# Nanobody replacements against a Micrococcales sensor histidine kinase

The nanobody covered one face of a β-sheet in its target, a sensor histidine kinase from Micrococcales, along with adjoining loops and part of a helix. This surface mixed exposed hydrophobic side chains with polar and charged ones.

Target sequence: MPALIETMRLSGLEVSLLETGAPRRPLPPGGELAAYRIVQEALTNTLRHGGPQASAFLTLAWTGRGLDVQADDDGRGADADPGTRGSGQGLRGVAERVALFGGTLETGPRVGAGYRVSAHLPYSAV

Starting nanobody: QVQLQESGGGLVQAGGSLRLSCAASGNISSNMFMGWYRQAPGKERELVAGILNHRFINYADSVKGRFTISRDNAKNTVYLQMNSLKPEDTAVYYCAVTPVVVTATEEEEQYWGQGTQVTVSS

This is the structural model for those sequences.
């Protein structure tokens, strides 16, 4: 995760990371890759649509139920294609895999401005 | 080194309002997420609302539309306006400050207040 965030920062995206808690149990096989893909696609979309003044806030929260992933952007900067916000085709396959793990992946506009990608990845079943 | 002092808790009837305040002392920067968490008896502590700045604000789904978080950087204070309170909002409410990772720092310390009780009677 840190290498991905640094790569996005070197590409001109201001990224703040909040990580809270610690894993209580393992995610299902492929769960960590799914979390990585969610973040990668969300930040790539922010960089693509936000330009040099875009900012993103990434939250990773380990709870008793699993990992909650949230990526918000502030909607600043010019969109290259206004119709593509939140439509990320790269997230469709990830959403299907997340659903197979019993998790969720939601995307949509934020109140005010910007976009949110939000996911829940449950721990492995007992 | 950050110290947090919550105030504004108390007993209120369902449908009522309270405003919580959390004053932070010490070195607070705009790169610190300030939040309100709550813990009801027998439950885990959960985020209620948090603010990095006016552009990045998070709410728990259960409080959206009823609670509003705000931050006064000049006073190093975060506020939680709680409207339309329900008995299920009864909990100890904690203020917390968490540095966000902007560079490769190895330790991120979360700072907690002592908590303030909010009780909503039916």
């Amino acid at each position: 995760m840190p290498a991905l965030i640094e790569t996005m920062r070197l590409s001109g995206l201001e990224v703040s990371l909040l990580e809270t808690g610690a894993p209580r149990r393992p995610l299902p096989p492929g769960g960590e890759l799914a979390a990585y893909r969610i973040v990668q696609e969300a930040l790539t979309n922010t960089l693509r649509h936000g330009g040099p003044q875009a900012s993103a806030f990434l939250t990773l929260a380990w709870t008793g139920r699993g990992l909650d992933v949230q990526a918000d952007d502030d909607g600043r900067g010019a969109d290259a294609d206004p119709g593509t916000r939140g439509s990320g085709q790269g997230l469709r396959g990830v959403a299907e895999r997340v659903a197979l793990f019993g998790g969720t992946l939601e995307t949509g506009p934020r109140v005010g401005a910007g976009y949110r990608v939000s996911a829940h990845l449950p721990y492995s079943a007992v | 080194q950050v110290q947090l002092q919550e105030s504004g808790g108390g007993l209120v009837q369902a449908g009522g309002s309270l405003r919580l305040s959390c004053a932070a002392s010490g070195n607070i920067s705009s790169n610190m997420f300030m939040g309100w968490y709550r813990q009801a008896p027998g439950k885990e502590r959960e985020l209620v609302a948090g603010i990095l700045n006016h552009r990045f604000i998070n709410y728990a789904d259960s409080v959206k539309g009823r609670f509003t978080i705000s931050r006064d950087n000049a006073k190093n204070t975060v506020y939680l306006q709680m409207n339309s309170l329900k008995p299920e909002d009864t909990a100890v409410y904690y203020c917390a400050v968490t540095p966000v990772v902007v560079t490769a720092t190895e330790e991120e310390e979360q700072y907690w207040g002592q908590g303030t009780q909010v009780t909503v009677s039916s």

Every structure and outcome here reflects a prediction model's view of the interface, not a laboratory measurement. Residues are numbered sequentially along each chain, without an antibody numbering scheme. Each round was compared with the parent sequence, the best design up to that point.

## Round 1: F56H

Given F56H, the variant was expected to fall far short of the parent sequence in binding. In the binder's CDR2, Phe56 had rested against target Ser55, Ala56, Phe57, Asp72, Asp73, Asp74 and Arg110. Histidine gave no reliable pose, perhaps because its smaller, polar ring filled this site poorly.

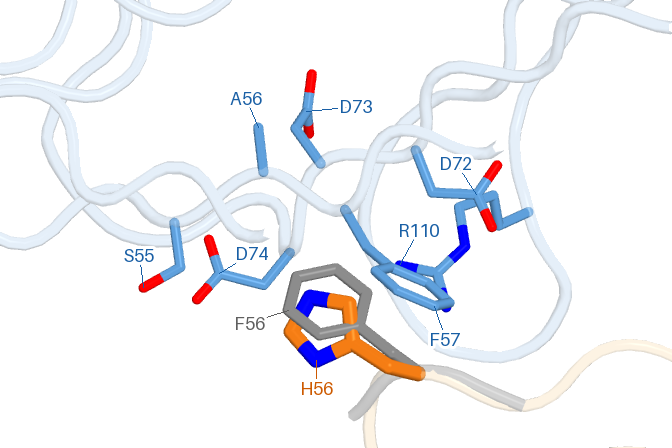
F56H overlaid on the parent's pose, with the old side chain gray, the new one orange and target residues, including Phe57, Asp72 and Arg110, blue. Each close-up shows one of several predicted models, with close polar atoms joined by dashes; the text follows the consensus of the predictions, so the two can differ.

## Round 2: F56Y

With F56Y, the modelled association seemed to deteriorate sharply, and the binder could not be placed with confidence. Tyrosine adds only a hydroxyl, so the site may have lacked room for it or buried it without a suitable partner.

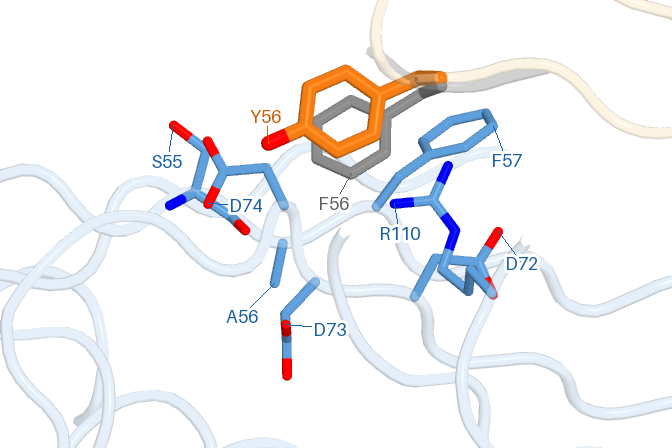
F56Y overlaid on the parent's pose, near target Phe57, Asp74 and Arg110.

## Round 3: V100M

Taken alone, V100M was predicted to bind far less tightly than the parent sequence. Val100 in CDR3 had lain against target strand residues Ser16 and Leu17. Methionine left the pose uncertain, suggesting that compact, β-branched valine suited this strand better than a long, flexible chain.

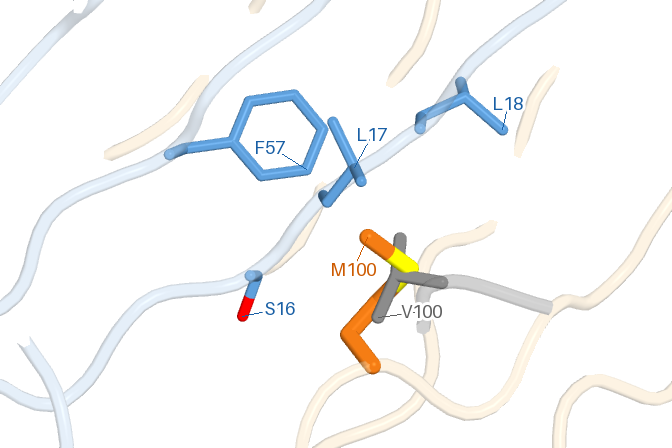
V100M beside target Ser16, Leu17, Leu18 and Phe57.

## Round 4: L52Y+R55F+V101T

The computed effect of L52Y+R55F+V101T on binding was strongly unfavorable. In CDR2, Leu52 had touched target Phe57, while Arg55 had formed a salt bridge with target Asp74 and a backbone hydrogen bond to Arg110. Val101 in CDR3 had paired backbones with target Leu17. No dependable pose remained, and no single replacement could be blamed.

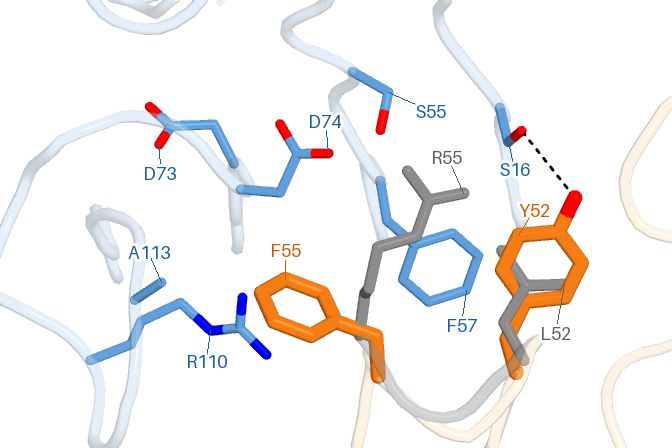
L52Y and R55F, with target Phe57, Asp74 and Arg110.

## Round 5: R55Y+Q110H

Given R55Y+Q110H, binding was expected to fall far below that of the parent sequence. Tyrosine removed the charge facing target Asp74, and histidine replaced a CDR3 glutamine that had only grazed target Thr20. The complex became uncertain, and the two effects could not be separated.

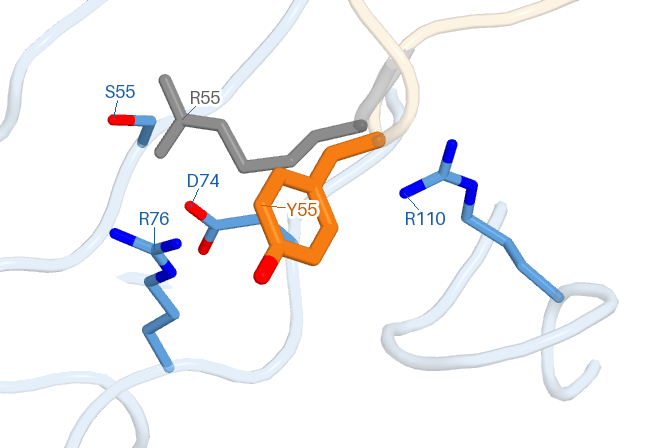
R55Y overlaid on the parent's pose, near target Asp74, Arg76 and Arg110.

## Round 6: L52N+R55K+V100N

With L52N+R55K+V100N, the predicted association worsened greatly, leaving no trustworthy pose. Lysine kept the positive charge that had met target Asp74, but polar asparagines replaced the hydrophobic groups against target Phe57, Ser16 and Leu17. Any of the three could have contributed.

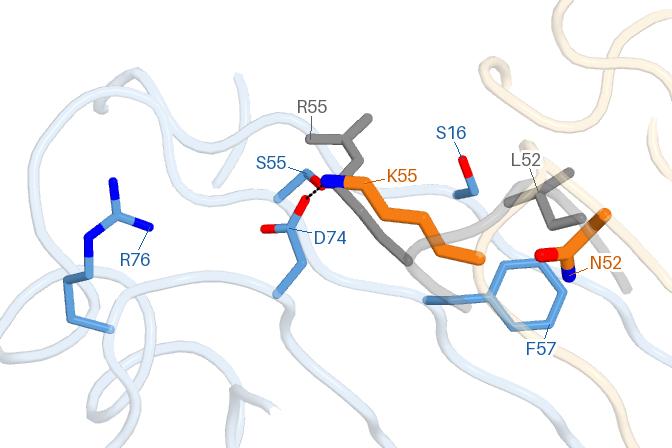
L52N and R55K, with target Ser16, Phe57 and Asp74.

## Round 7: M32Y

On its own, M32Y was predicted to bind about as tightly as the parent sequence. Neither side chain at this CDR1 position made steady contact with the target, which probably explained the tolerance. The starting design remained the parent.

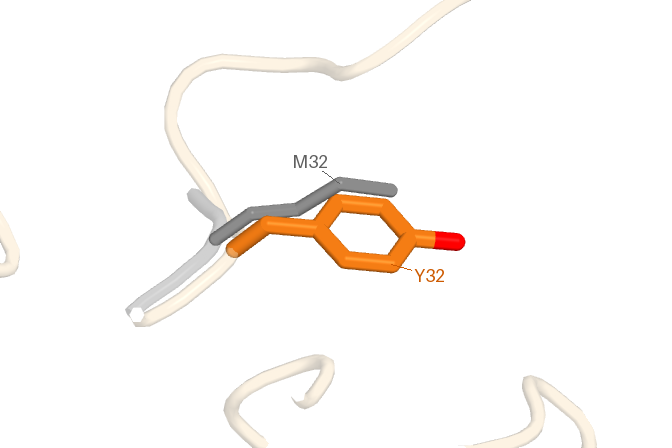
M32Y, with no target residue close enough to draw.

## Round 8: T98I

The computed effect of T98I on binding was favorable, and it was carried forward. Both residues at this CDR3 position leaned on target Leu18. Isoleucine kept threonine's branching without its hydroxyl, plausibly making a better partner for leucine. Elsewhere, binder framework Glu44 gained a hydrogen bond to the backbone of target Gly64.

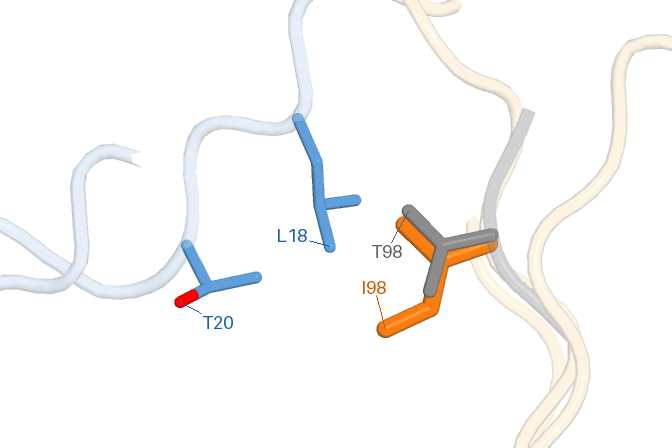
T98I beside target Leu18 and Thr20.

## Round 9: R55Q

Given R55Q, the variant was expected to bind far more weakly than the new parent sequence. Binder Arg55 had both lain against target Asp74 and paired with its charge. Smaller, neutral glutamine gave no reliable pose, possibly because it covered that residue less well, although size and charge changed together.

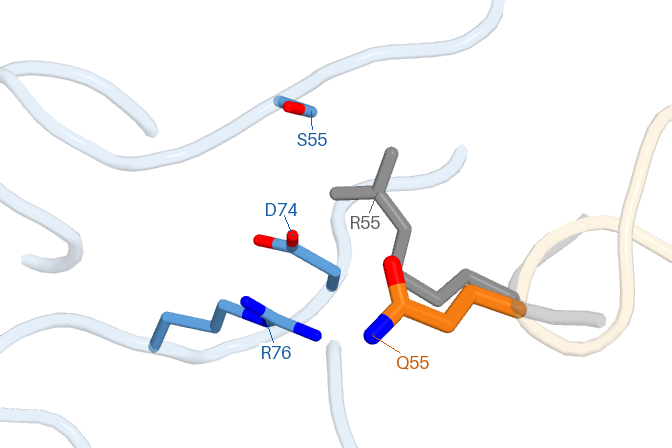
R55Q overlaid on the parent's pose, near target Ser55, Asp74 and Arg76.

## Round 10: F33M

With F33M, the modelled association seemed to deteriorate severely. Phe33 in CDR1 had spanned target Leu18 and Phe57. Methionine, though also hydrophobic, left the binder's placement unresolved, suggesting that this patch preferred a broad, rigid ring.

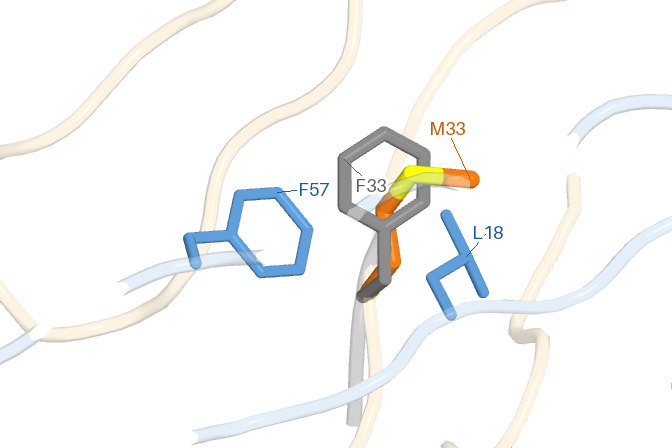
F33M overlaid on the parent's pose, near target Leu18 and Phe57.

## Round 11: V101I+V102R+E108Q

Taken together, V101I+V102R+E108Q was predicted to bind more tightly than the parent sequence, and all three CDR3 replacements were kept. Binder Ile101 preserved the backbone hydrogen bond and packing with target Leu17. Val102 had only brushed target Ile5, Arg9 and Val15, whereas the longer Arg102 formed a salt bridge with target Glu14 and hydrogen-bonded to Ser16 while lying against it.

Binder position 108 had no steady contact before or after, and Phe56 lost its contact with target Ser55. Arginine offered the most visible explanation, but it was not tested alone.

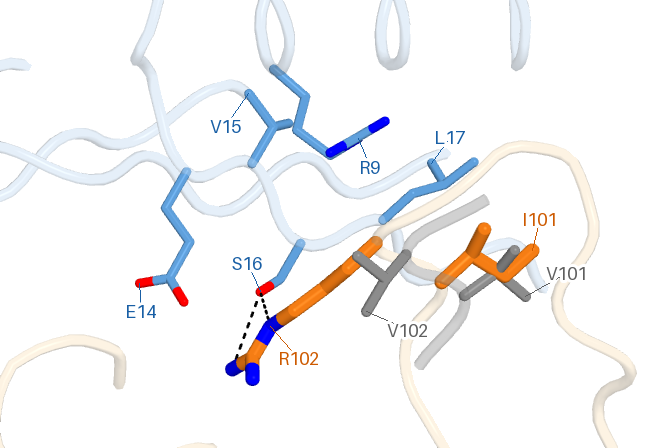
V101I and V102R, with target Arg9, Glu14, Ser16 and Leu17.

## Round 12: F33V+I98F

The predicted effect of F33V+I98F on binding was strongly unfavorable. Both binder positions had touched target Leu18, with Phe33 also reaching target Phe57. Shrinking one and enlarging the other produced no convincing pose; a gap, crowding or both may have been responsible.

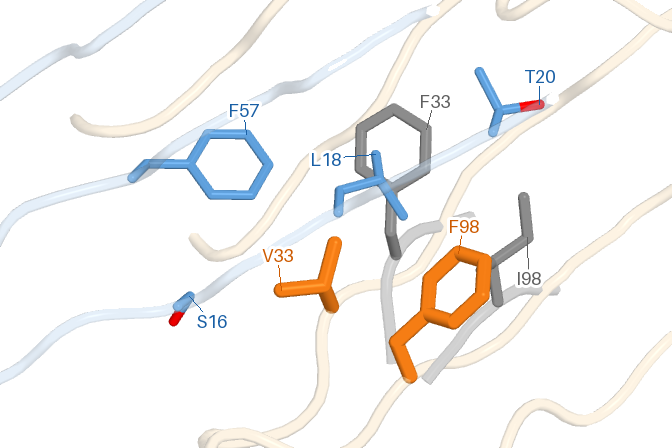
F33V+I98F, with target Leu18, Thr20 and Phe57.

## Round 13: P99S+Q110E

Given P99S+Q110E, the variant was expected to surpass the parent sequence in binding, and it became the new parent. In CDR3, Ser99 grazed target Leu18 where proline had made no steady contact, and Glu110, like glutamine before it, only skimmed target Glu19.

The clearer gains lay on the target helix: binder Thr103 met Arg9, and binder Ala104 met Glu6, adding a backbone hydrogen bond. Removing proline's constraint may have let the loop settle, though neither replacement was isolated.

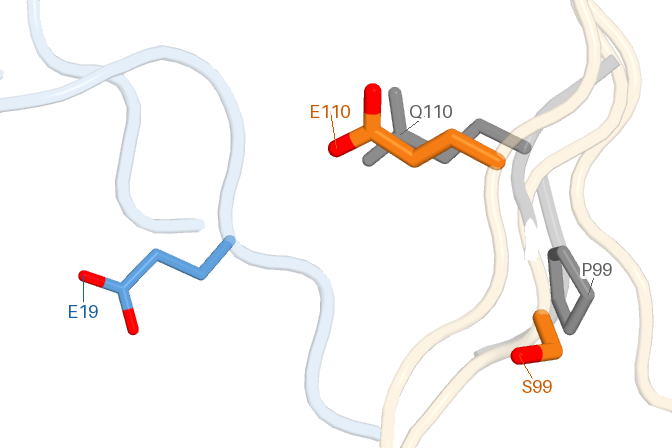
P99S+Q110E, with target Glu19.

## Round 14: F56V

With F56V, the modelled association weakened greatly. Binder Phe56 had reached target Ala56, Phe57, Asp72 through Asp74 and Arg110, but valine retained only Phe57, apparently being too small for the site. Binder Arg55 also lost its salt bridge to Asp74, and Arg102 its packing against target Glu14.

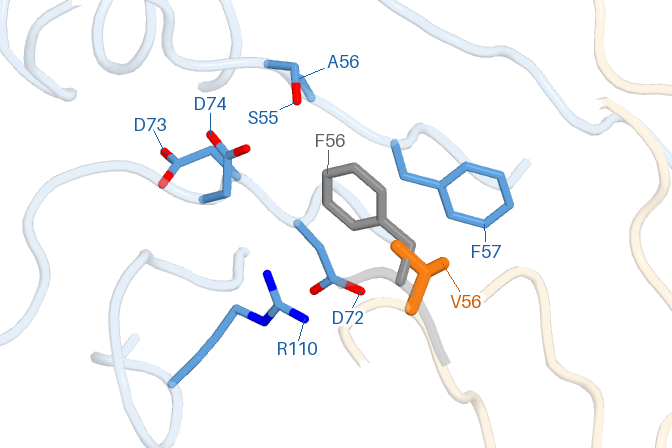
F56V, with target Ala56, Phe57, Asp74 and Arg110.

## Round 15: L52N+R55F+F56L

As a set, L52N+R55F+F56L was predicted to bind far less tightly than the parent sequence. It altered the CDR2 residues facing target Phe57, Asp74 and Arg110 all at once, and no reliable pose emerged. This fitted the earlier sensitivity of binder Phe56 without establishing it as the cause.

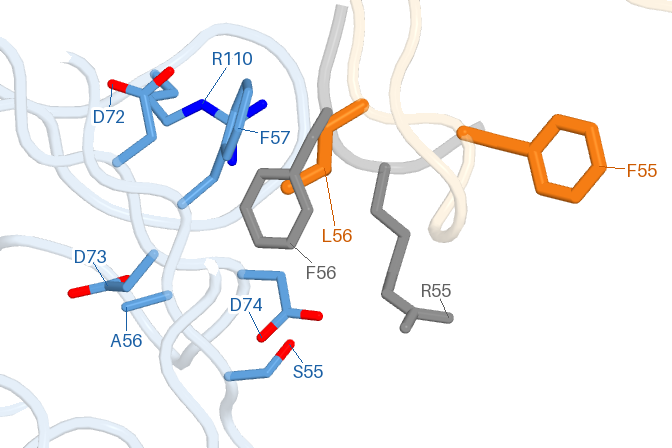
R55F and F56L overlaid on the parent's pose, near target Phe57, Asp74 and Arg110.

## Round 16: V100Q

The computed effect of V100Q on binding was strongly unfavorable. Glutamine hydrogen-bonded to target Ser16 but gave up valine's contact with Leu17, and binder Arg102 lost its hold on target Glu14 and Ser16. New hydrogen bonds to target Ser55, Arg116 and Arg9 did not compensate. As with methionine, a longer side chain seemed to fit this strand poorly.

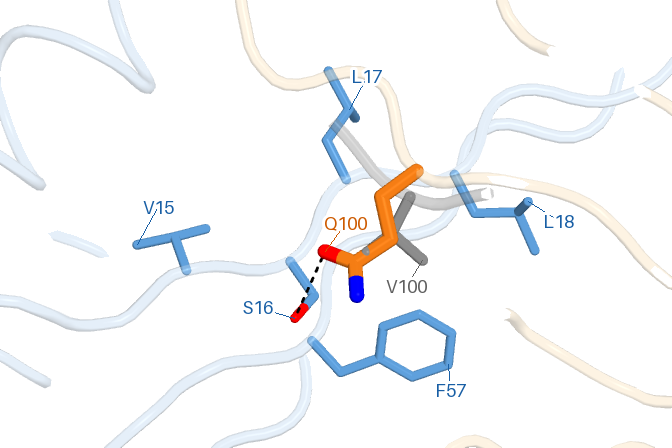
V100Q beside target Ser16, Leu17 and Leu18.

## Round 17: L52P+I101Y+R102L

Given L52P+I101Y+R102L, the variant was expected to fall far short of the parent sequence in binding, and its pose was uncertain. Proline could have distorted CDR2 near target Phe57, tyrosine could have crowded target Leu17, and leucine lacked arginine's hydrogen bond donors for target Ser16. Their shares remained unknown.

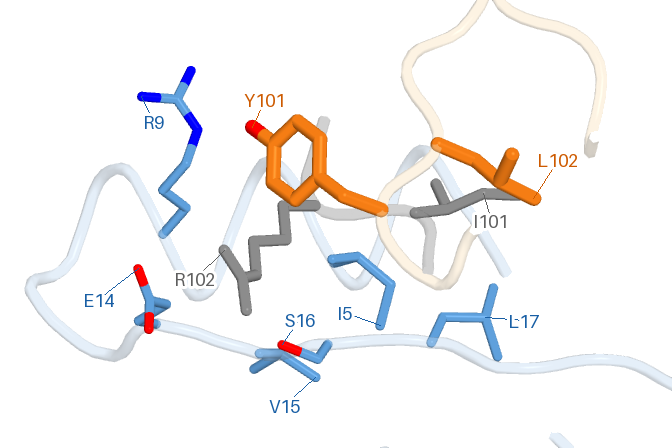
I101Y and R102L overlaid on the parent's pose, near target Glu14, Ser16 and Leu17.

## Round 18: R55Y

With R55Y, the predicted association seemed to hold, and the parent sequence was retained. Tyrosine lost the salt bridge but kept the packing against target Asp74 and the backbone hydrogen bond to target Arg110. In this background, a large side chain apparently sufficed without charge. The loss in round 5 may therefore have reflected Q110H or the earlier CDR3.

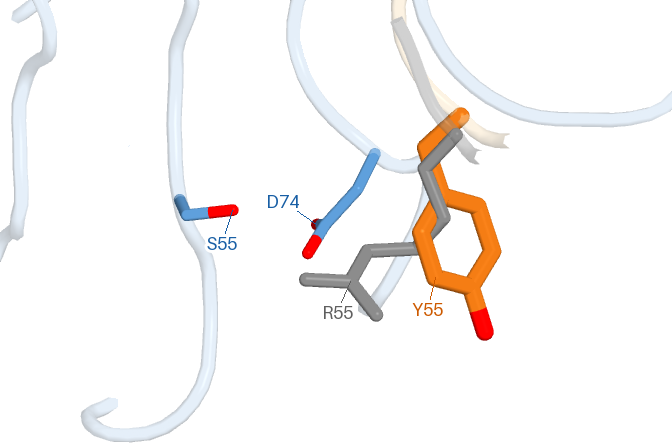
R55Y beside target Ser55 and Asp74.

## The resulting design

The best design came from round 13 and carried T98I+P99S+V101I+V102R+E108Q+Q110E. It was predicted to bind far better than the starting nanobody, with a confidently modelled interface.

Final sequence: QVQLQESGGGLVQAGGSLRLSCAASGNISSNMFMGWYRQAPGKERELVAGILNHRFINYADSVKGRFTISRDNAKNTVYLQMNSLKPEDTAVYYCAVISVIRTATEEQEEYWGQGTQVTVSS

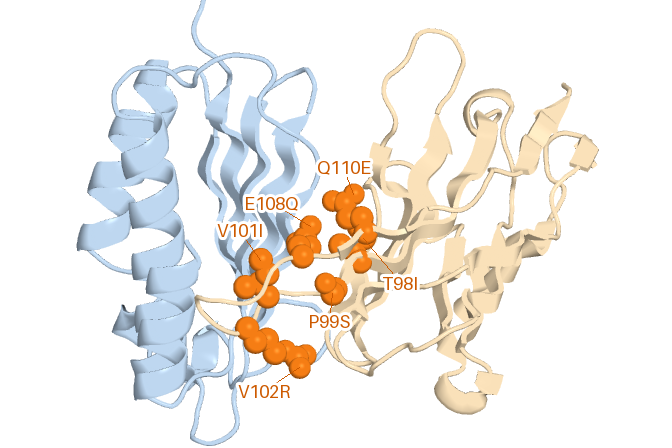
The final complex, with the target pale blue, the binder pale orange and side chains that differ from the start as orange spheres.

## What this target wants from a binder

The predictions favored phenylalanine at binder position 33, over target Leu18 and Phe57, and at position 56, among target Phe57, Asp72 through Asp74 and Arg110. Binder position 55 accepted arginine or, in the final background, tyrosine against Asp74. Binder Leu52 also touched Phe57 but was never changed alone, and the polar links from binder Glu44 and Asn58 to target Arg24 and Gln70 went untested.

In CDR3, where every retained replacement lay, the models favored β-branched hydrophobic residues at 98, 100 and 101 along target Ser16 through Leu18, with the backbone of 101 bonded to Leu17. They also favored the combinations that brought binder Arg102 to target Glu14 and Ser16, and binder Thr103 and Ala104 onto the helix.

The predictions argued against smaller or more polar residues at binder position 56, losing the ring at 33, glutamine at 55, and long, flexible side chains at 100, even one that added a hydrogen bond.